The target is a twin-arginine translocation signal domain-containing protein from Paracoccus.

Target sequence: MKRRDLMRLAPAALVAGAAPPAGAVGVEETPVMKLFREWQPLHQFVCTSASAGMPDEEWNPLHDRVWDIADRIFATPAQTAQDFIAKVICHTVWGEHGLPDEGQNPSLWAEARALIGGAA

Starting minibinder sequence: SESRELARRIKEQLLEIVREHGDEVLEHPEDAEAIFERGKAEMERLLAANADRLPSPILVQLAVYFTTQFERYVVNKLAAQ

Here is the predicted structure of the unmutated complex.
Amino acid sequence: MKRRDLMRLAPAALVAGAAPPAGAVGVEETPVMKLFREWQPLHQFVCTSASAGMPDEEWNPLHDRVWDIADRIFATPAQTAQDFIAKVICHTVWGEHGLPDEGQNPSLWAEARALIGGAA
Amino acid sequence: SESRELARRIKEQLLEIVREHGDEVLEHPEDAEAIFERGKAEMERLLAANADRLPSPILVQLAVYFTTQFERYVVNKLAAQ
């Protein structure tokens, strides 16, 4: 019984500390979250002091890749509220910068309205 | 594209701001925070002057580029001493 196996594992596995994250049991992340999982560690390396000693010839392509991943995140439709939160993090760099308003980025706020249950 | 070419030119201007203020930090490390804030304000004015020609995500990434390059510049110059 497929669900019996999962239900039996959930209580015991969580107690034993072997419980995987939600994605480890075959639940696929959305396209936005897959991109965000790539963006987050690369951004943290490239855009902090962790990469300060790297020569420019090596650093510049990595920085371009961070931008490319961010652009893909922005271009990919959010399917969930979590996806929209990831976009906000990328737009603001964890709140270091302001979030664009409606005039600056109308499509971002149209997406937010669709996700929160705005009028169809 | 036109936005990408403009962003490239702005990166060059940001690097000039980095060099000028980074050199000042190296000369007066006790004032590093104040010097960085002056450089950041200059960067913010440059981005604001171009805000109508660049998408907001590019403006944020240019701001991140500035702060990252500022730190890289100072760290690399100290390592070369």

Every structure and outcome here is a computed prediction, not an experimental measurement.

## Mutant 1

Is V60K/L62F/Q69M/R72Y harmful or helpful? Binder V60 touches target H91 and H97, L62 target W67, and Q69 target W59. Binder R72 salt-bridges target D56, hydrogen-bonds the target backbone at S51 and M54, and touches target A52 and W59.

Very harmful, the prediction says, so the starting design remains the incumbent, the best so far. No reliable pose emerges. Losing arginine's polar network is one plausible cause.

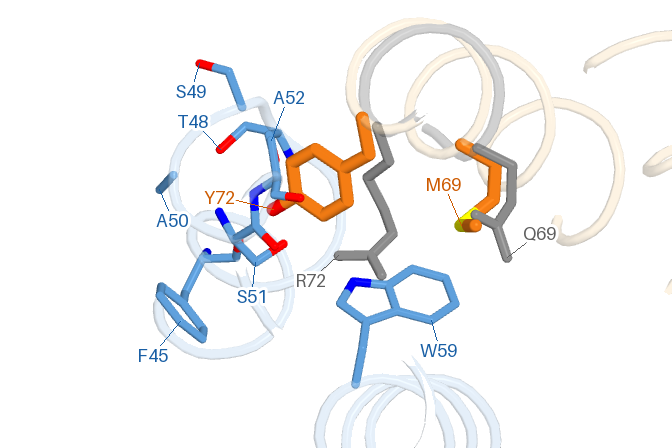
R72Y/Q69M near target S51, A52 and W59, with old side chains gray, new ones orange and target residues blue. Only one of the repeated predictions is pictured each time, with dashes for its possible hydrogen bonds; the description keeps to bonds found in a majority of the models.

## Mutant 2

Is T68L/Q69L/E71L/V75I likely to hurt the interaction? Binder T68 hydrogen-bonds target C47's backbone and touches target C47 and W59. The other three meet target W59, S49 and A52, respectively.

Yes, it likely hurts badly, and the binder's placement becomes uncertain. This stretch may need some polar side chains, though no mutation is isolated.

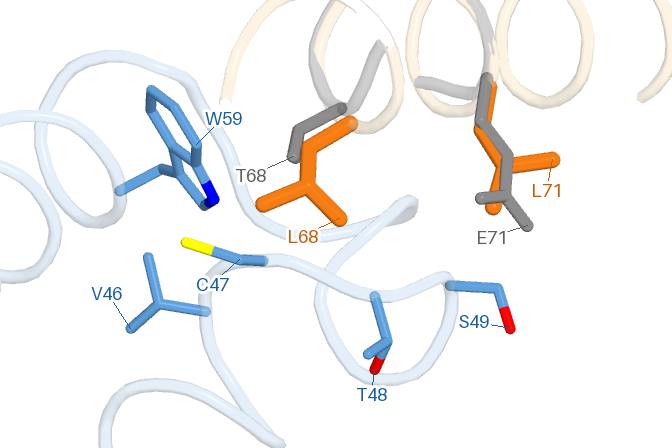
T68L/E71L near target C47, S49 and W59.

## Mutant 3

Does Y65Q, replacing a ring that rests against target W59 and H63, make a stronger or weaker binder than the incumbent?

A much weaker one is predicted, with no dependable pose. Flexible, polar glutamine probably cannot replace tyrosine's broad face against those rings.

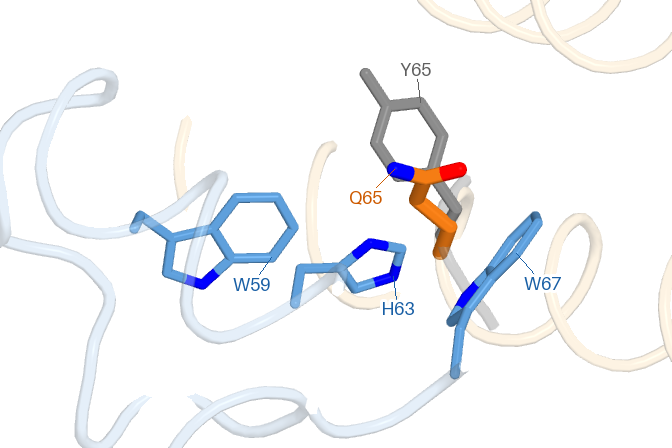
Y65Q near target W59, H63 and W67.

## Mutant 4

Is T68W harmful or helpful? The threonine sits against target C47 and W59, hydrogen-bonding the former's backbone.

Harmful, apparently: the modelled complex is uncertain. Tryptophan may be too bulky here, and it lacks threonine's hydroxyl.

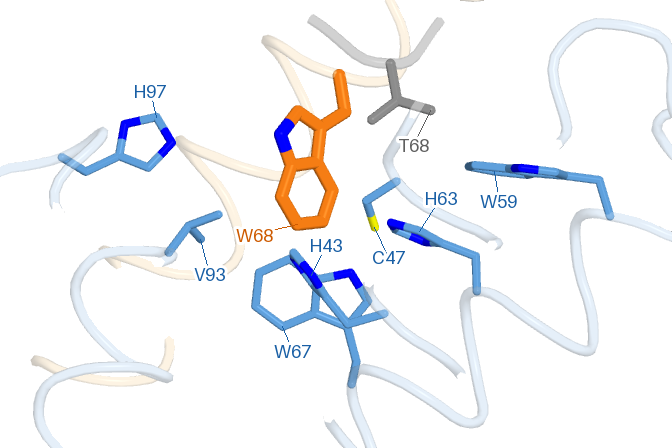
T68W near target C47, W59 and H63.

## Mutant 5

Would E71Y, at a position touching target S49, hurt the interaction?

Yes, it likely does, and no trustworthy pose results. This polar loop residue may suit glutamate better than a large ring.

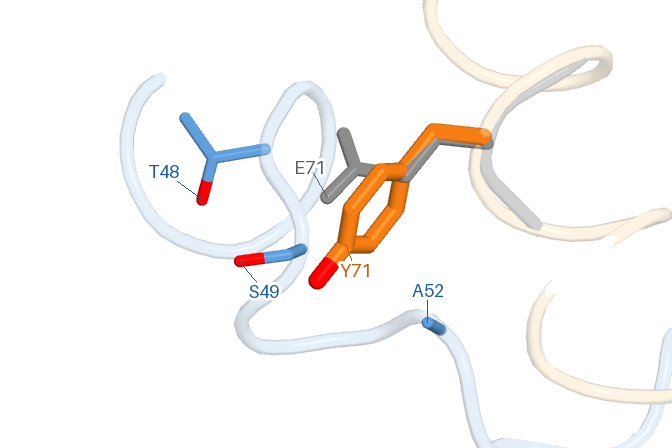
E71Y near target T48, S49 and A52.

## Mutant 6

Which better describes E2P/R19E/R45A/N76Q: stronger than the incumbent, or weaker? Only binder N76 has a steady target contact, a hydrogen bond to target A52's backbone.

Stronger, by prediction, and all four mutations carry forward. Binder Q76 bonds to the backbones of both target A52 and M54, while the others still make no steady contact. Glutamine's extra reach may explain the gain, but its contribution is not isolated.

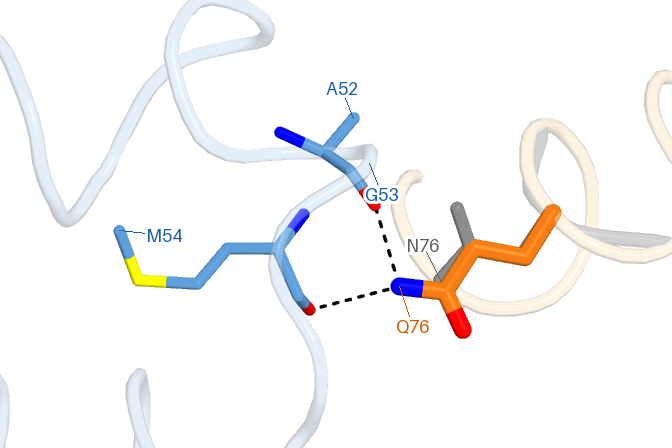
N76Q near target A52, G53 and M54.

## Mutant 7

Is E33L/I58N/Q61V/Q76L harmful or helpful? Binder E33 and I58 lack steady target contacts, Q61 touches target W67, and Q76 makes those two backbone bonds.

Very harmful in the prediction, which finds no reliable pose. Leucine cannot make Q76's hydrogen bonds, and valine and asparagine suit helices poorly; either effect could contribute.

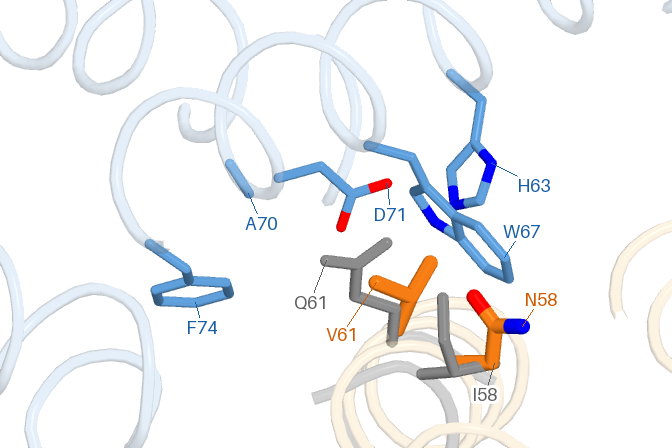
Q61V/I58N near target W67, A70 and F74.

## Mutant 8

Is E16P, at a first-helix position without steady target contact, likely to hurt?

Yes, it likely hurts. The proline makes no steady contact either, though binder R4 gains a salt bridge to target D68. The contacts do not explain the loss; proline may distort the helix.

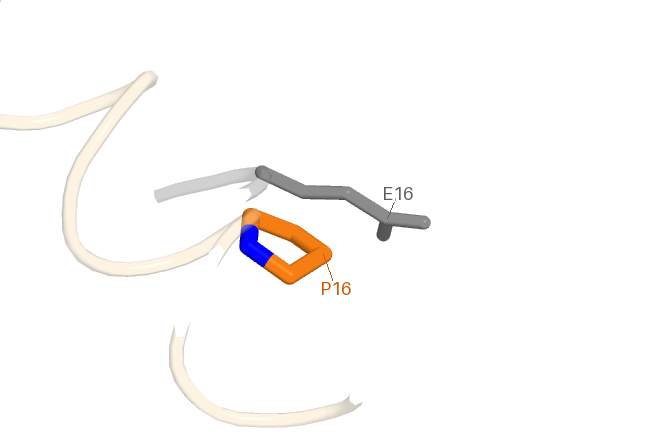
E16P, with no target residue close enough to draw.

## Mutant 9

Is L15A/Q61L/E71D/V75A stronger or weaker than the incumbent? Binder L15 has no steady target contact; the others touch target W67, S49 and A52, respectively.

Much weaker, as computed, with its placement uncertain. Three side chains shorten, which may loosen packing within the binder or against the target.

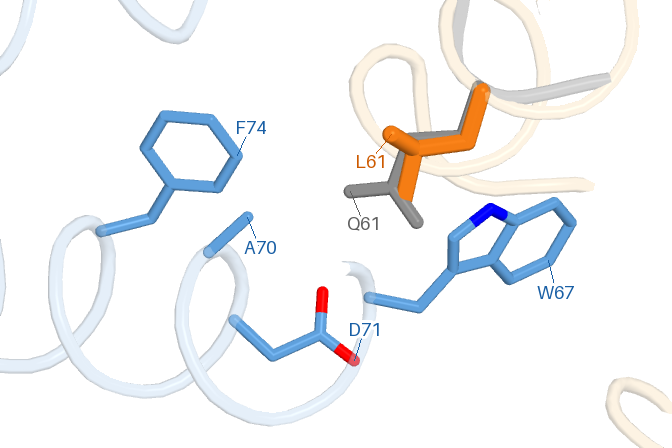
Q61L near target W67, A70 and F74.

## Mutant 10

Is Q61M, replacing the glutamine against target W67, harmful or helpful?

Helpful, according to the prediction, and this mutant becomes the incumbent. Binder M61 touches target H63 as well as W67. Flexible, nonpolar methionine probably fits the aromatic surface better than an amide does.

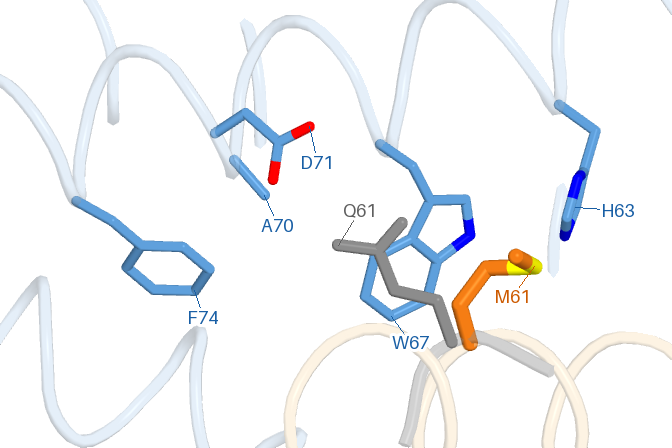
Q61M near target H63, W67 and A70.

## Mutant 11

Would P57H hurt the interaction, given that the proline lies against target F74?

No, it should actually help greatly, and it joins the incumbent. Binder H57 keeps that contact and hydrogen-bonds target D71. Binder S56 gains hydrogen bonds to target H91 and N105, binder K11 trades a salt bridge with target D64 for contact with target W67, and binder M61 leaves target H63. Histidine probably succeeds by offering both a ring and a polar partner, perhaps also repositioning its neighbour.

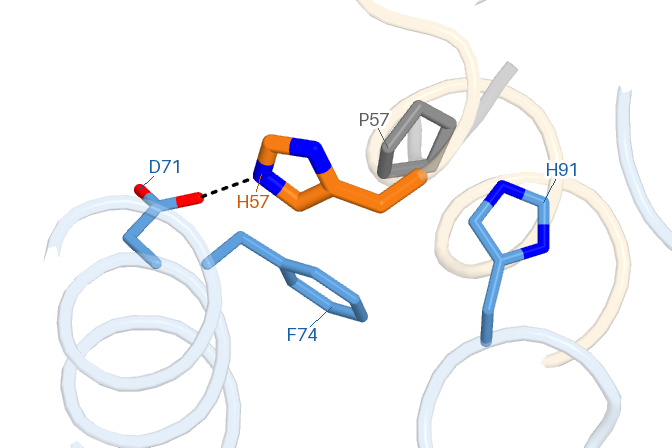
P57H near target D71, F74 and H91.

## Mutant 12

Does E33N, at a second-helix position without steady target contact, make a stronger or weaker binder?

Neither; predicted binding is about equal, and the incumbent stays. Asparagine also finds no lasting target partner, which probably explains the indifference.

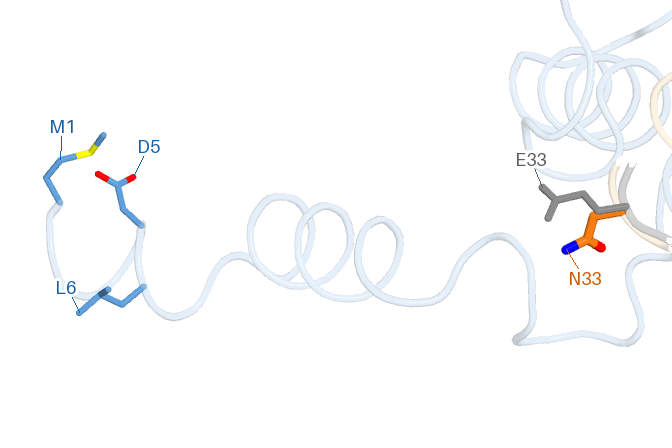
E33N with target M1, D5 and L6.

## Mutant 13

Is Q69V, replacing a glutamine beside target W59, harmful or helpful?

Neither, the prediction suggests, so the incumbent keeps Q69. Valine still touches target W59, implying that this contact does not need the amide.

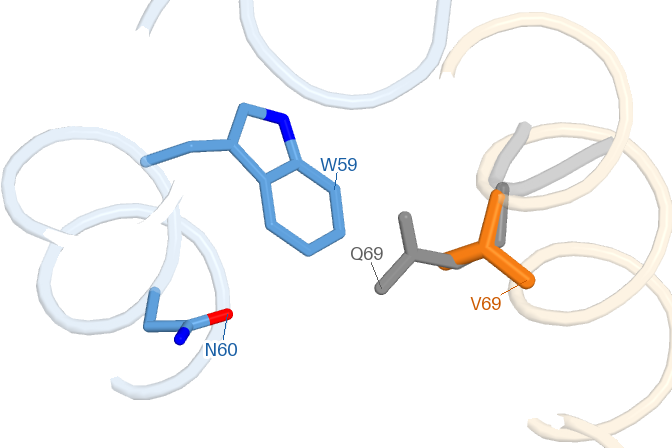
Q69V near target W59 and N60.

## Mutant 14

Is A7L/M61H/V64L/Y65M likely to hurt? Binder A7 grazes target W67, M61 touches target W67 and A70, V64 target C47, and Y65 target W59 and H63.

Yes, severe harm is expected, with no dependable pose. Losing tyrosine's ring may matter, as Y65Q suggests, but the other mutations could share the blame.

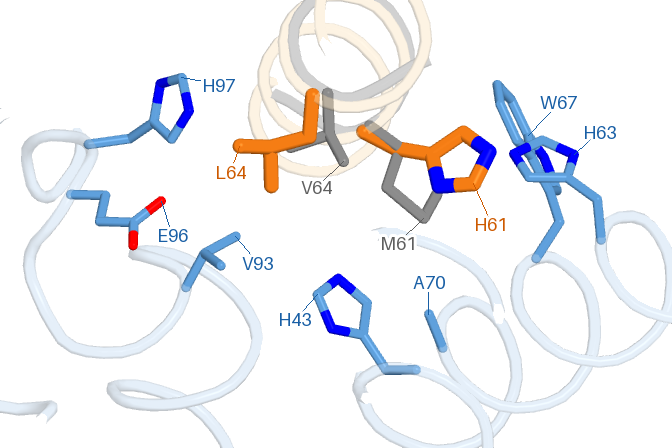
V64L/M61H near target H63, W67 and A70.

## Mutant 15

Is H57F/L62K/E71M/Q76S stronger or weaker than the incumbent? Binder H57 engages target D71 and F74, L62 target W67, E71 target S49 and A52, and Q76 the target loop from A52 to M54.

Far weaker in prediction, and the pose is unresolved. Likely costs include phenylalanine's inability to hydrogen-bond target D71, serine's short reach, and a charge replacing leucine.

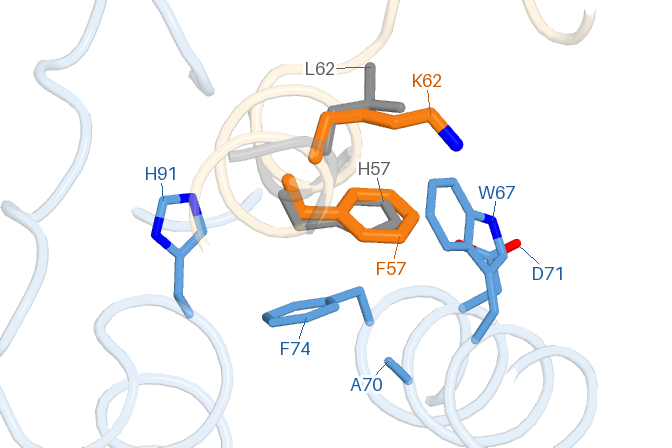
H57F/L62K near target W67, D71 and F74.

## Mutant 16

Is H57R/Y65F/T68F/Q76I harmful or helpful? Binder H57 meets target D71 and F74, Y65 target W59 and H63, T68 target C47 and W59, and Q76 target A52 through M54.

Very harmful, apparently; no convincing complex is modelled. Bulk at binder position 68 echoes T68W, and isoleucine forfeits glutamine's hydrogen bonds, though neither is established as the cause.

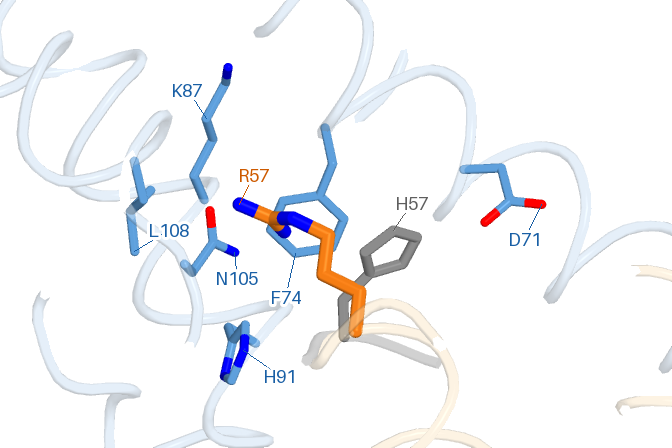
H57R near target D71, F74 and H91.

## Mutant 17

Would T68F/Q69L/R72L/Q76S hurt the interaction? Binder T68 touches target C47 and, like Q69 and R72, target W59. Binder R72 and Q76 hydrogen-bond the target loop spanning S51 to M54, and the arginine pairs with target D56.

Yes, it likely hurts severely, leaving no reliable pose. The mutant probably loses much of its grip on the loop while crowding target C47.

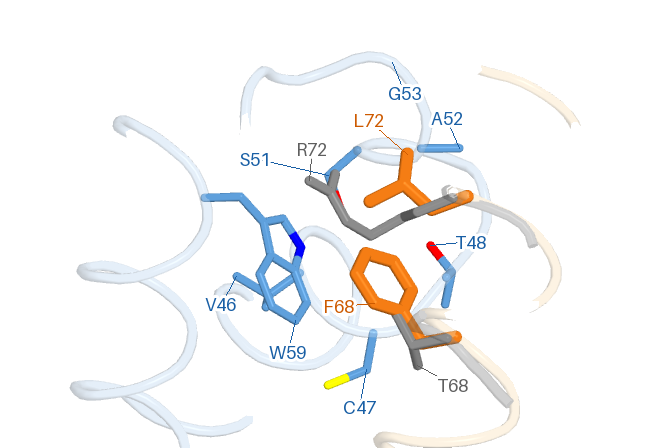
R72L/T68F near target C47, A52 and W59.

## What the predictions favor

The best design overall is mutant 11, carrying E2P/R19E/R45A/P57H/Q61M/N76Q. It is predicted to bind far better than the start, with a confidently modelled interface.

Final sequence: SPSRELARRIKEQLLEIVEEHGDEVLEHPEDAEAIFERGKAEMEALLAANADRLPSHILVMLAVYFTTQFERYVVQKLAAQ

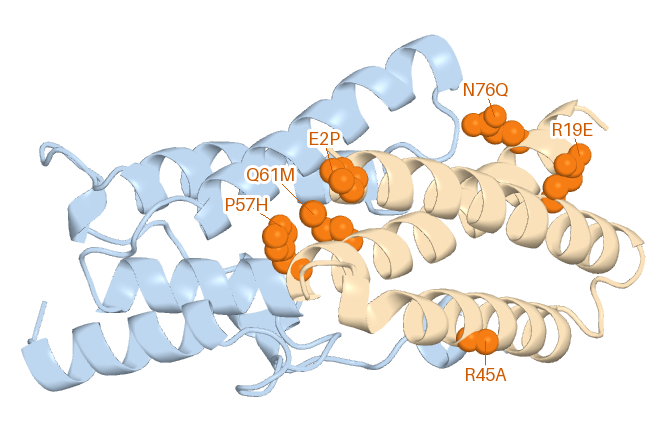
The final complex, with the target pale blue, the binder pale orange and side chains that differ from the start as orange spheres.

The predictions favor an interface carried by the binder's third helix, with polar anchors flanking a largely nonpolar middle. At one end, binder H57 offers a ring to target F74 and a hydrogen bond to target D71, while binder S56 bonds to target H91 and N105. In the middle, nonpolar binder I58, M61 and L62 cover target W67, and aromatic Y65 meets target W59 and H63. Compact binder V60 fits against target H91 and H97, and binder V64 and T68 against target C47. At the other end, long, polar binder R72 and Q76 hold the target's loop backbone, with the arginine also pairing with target D56.

Single mutations support histidine at binder position 57, methionine at 61, and keeping Y65, T68 and E71, while position 69 tolerates valine. The case for R72 and Q76 rests on modelled contacts and combined mutations. The predictions argue against large rings at 68 or 71, losing the ring at 65, proline at 16 within the first helix, and stripping hydrogen-bonding groups from either anchor.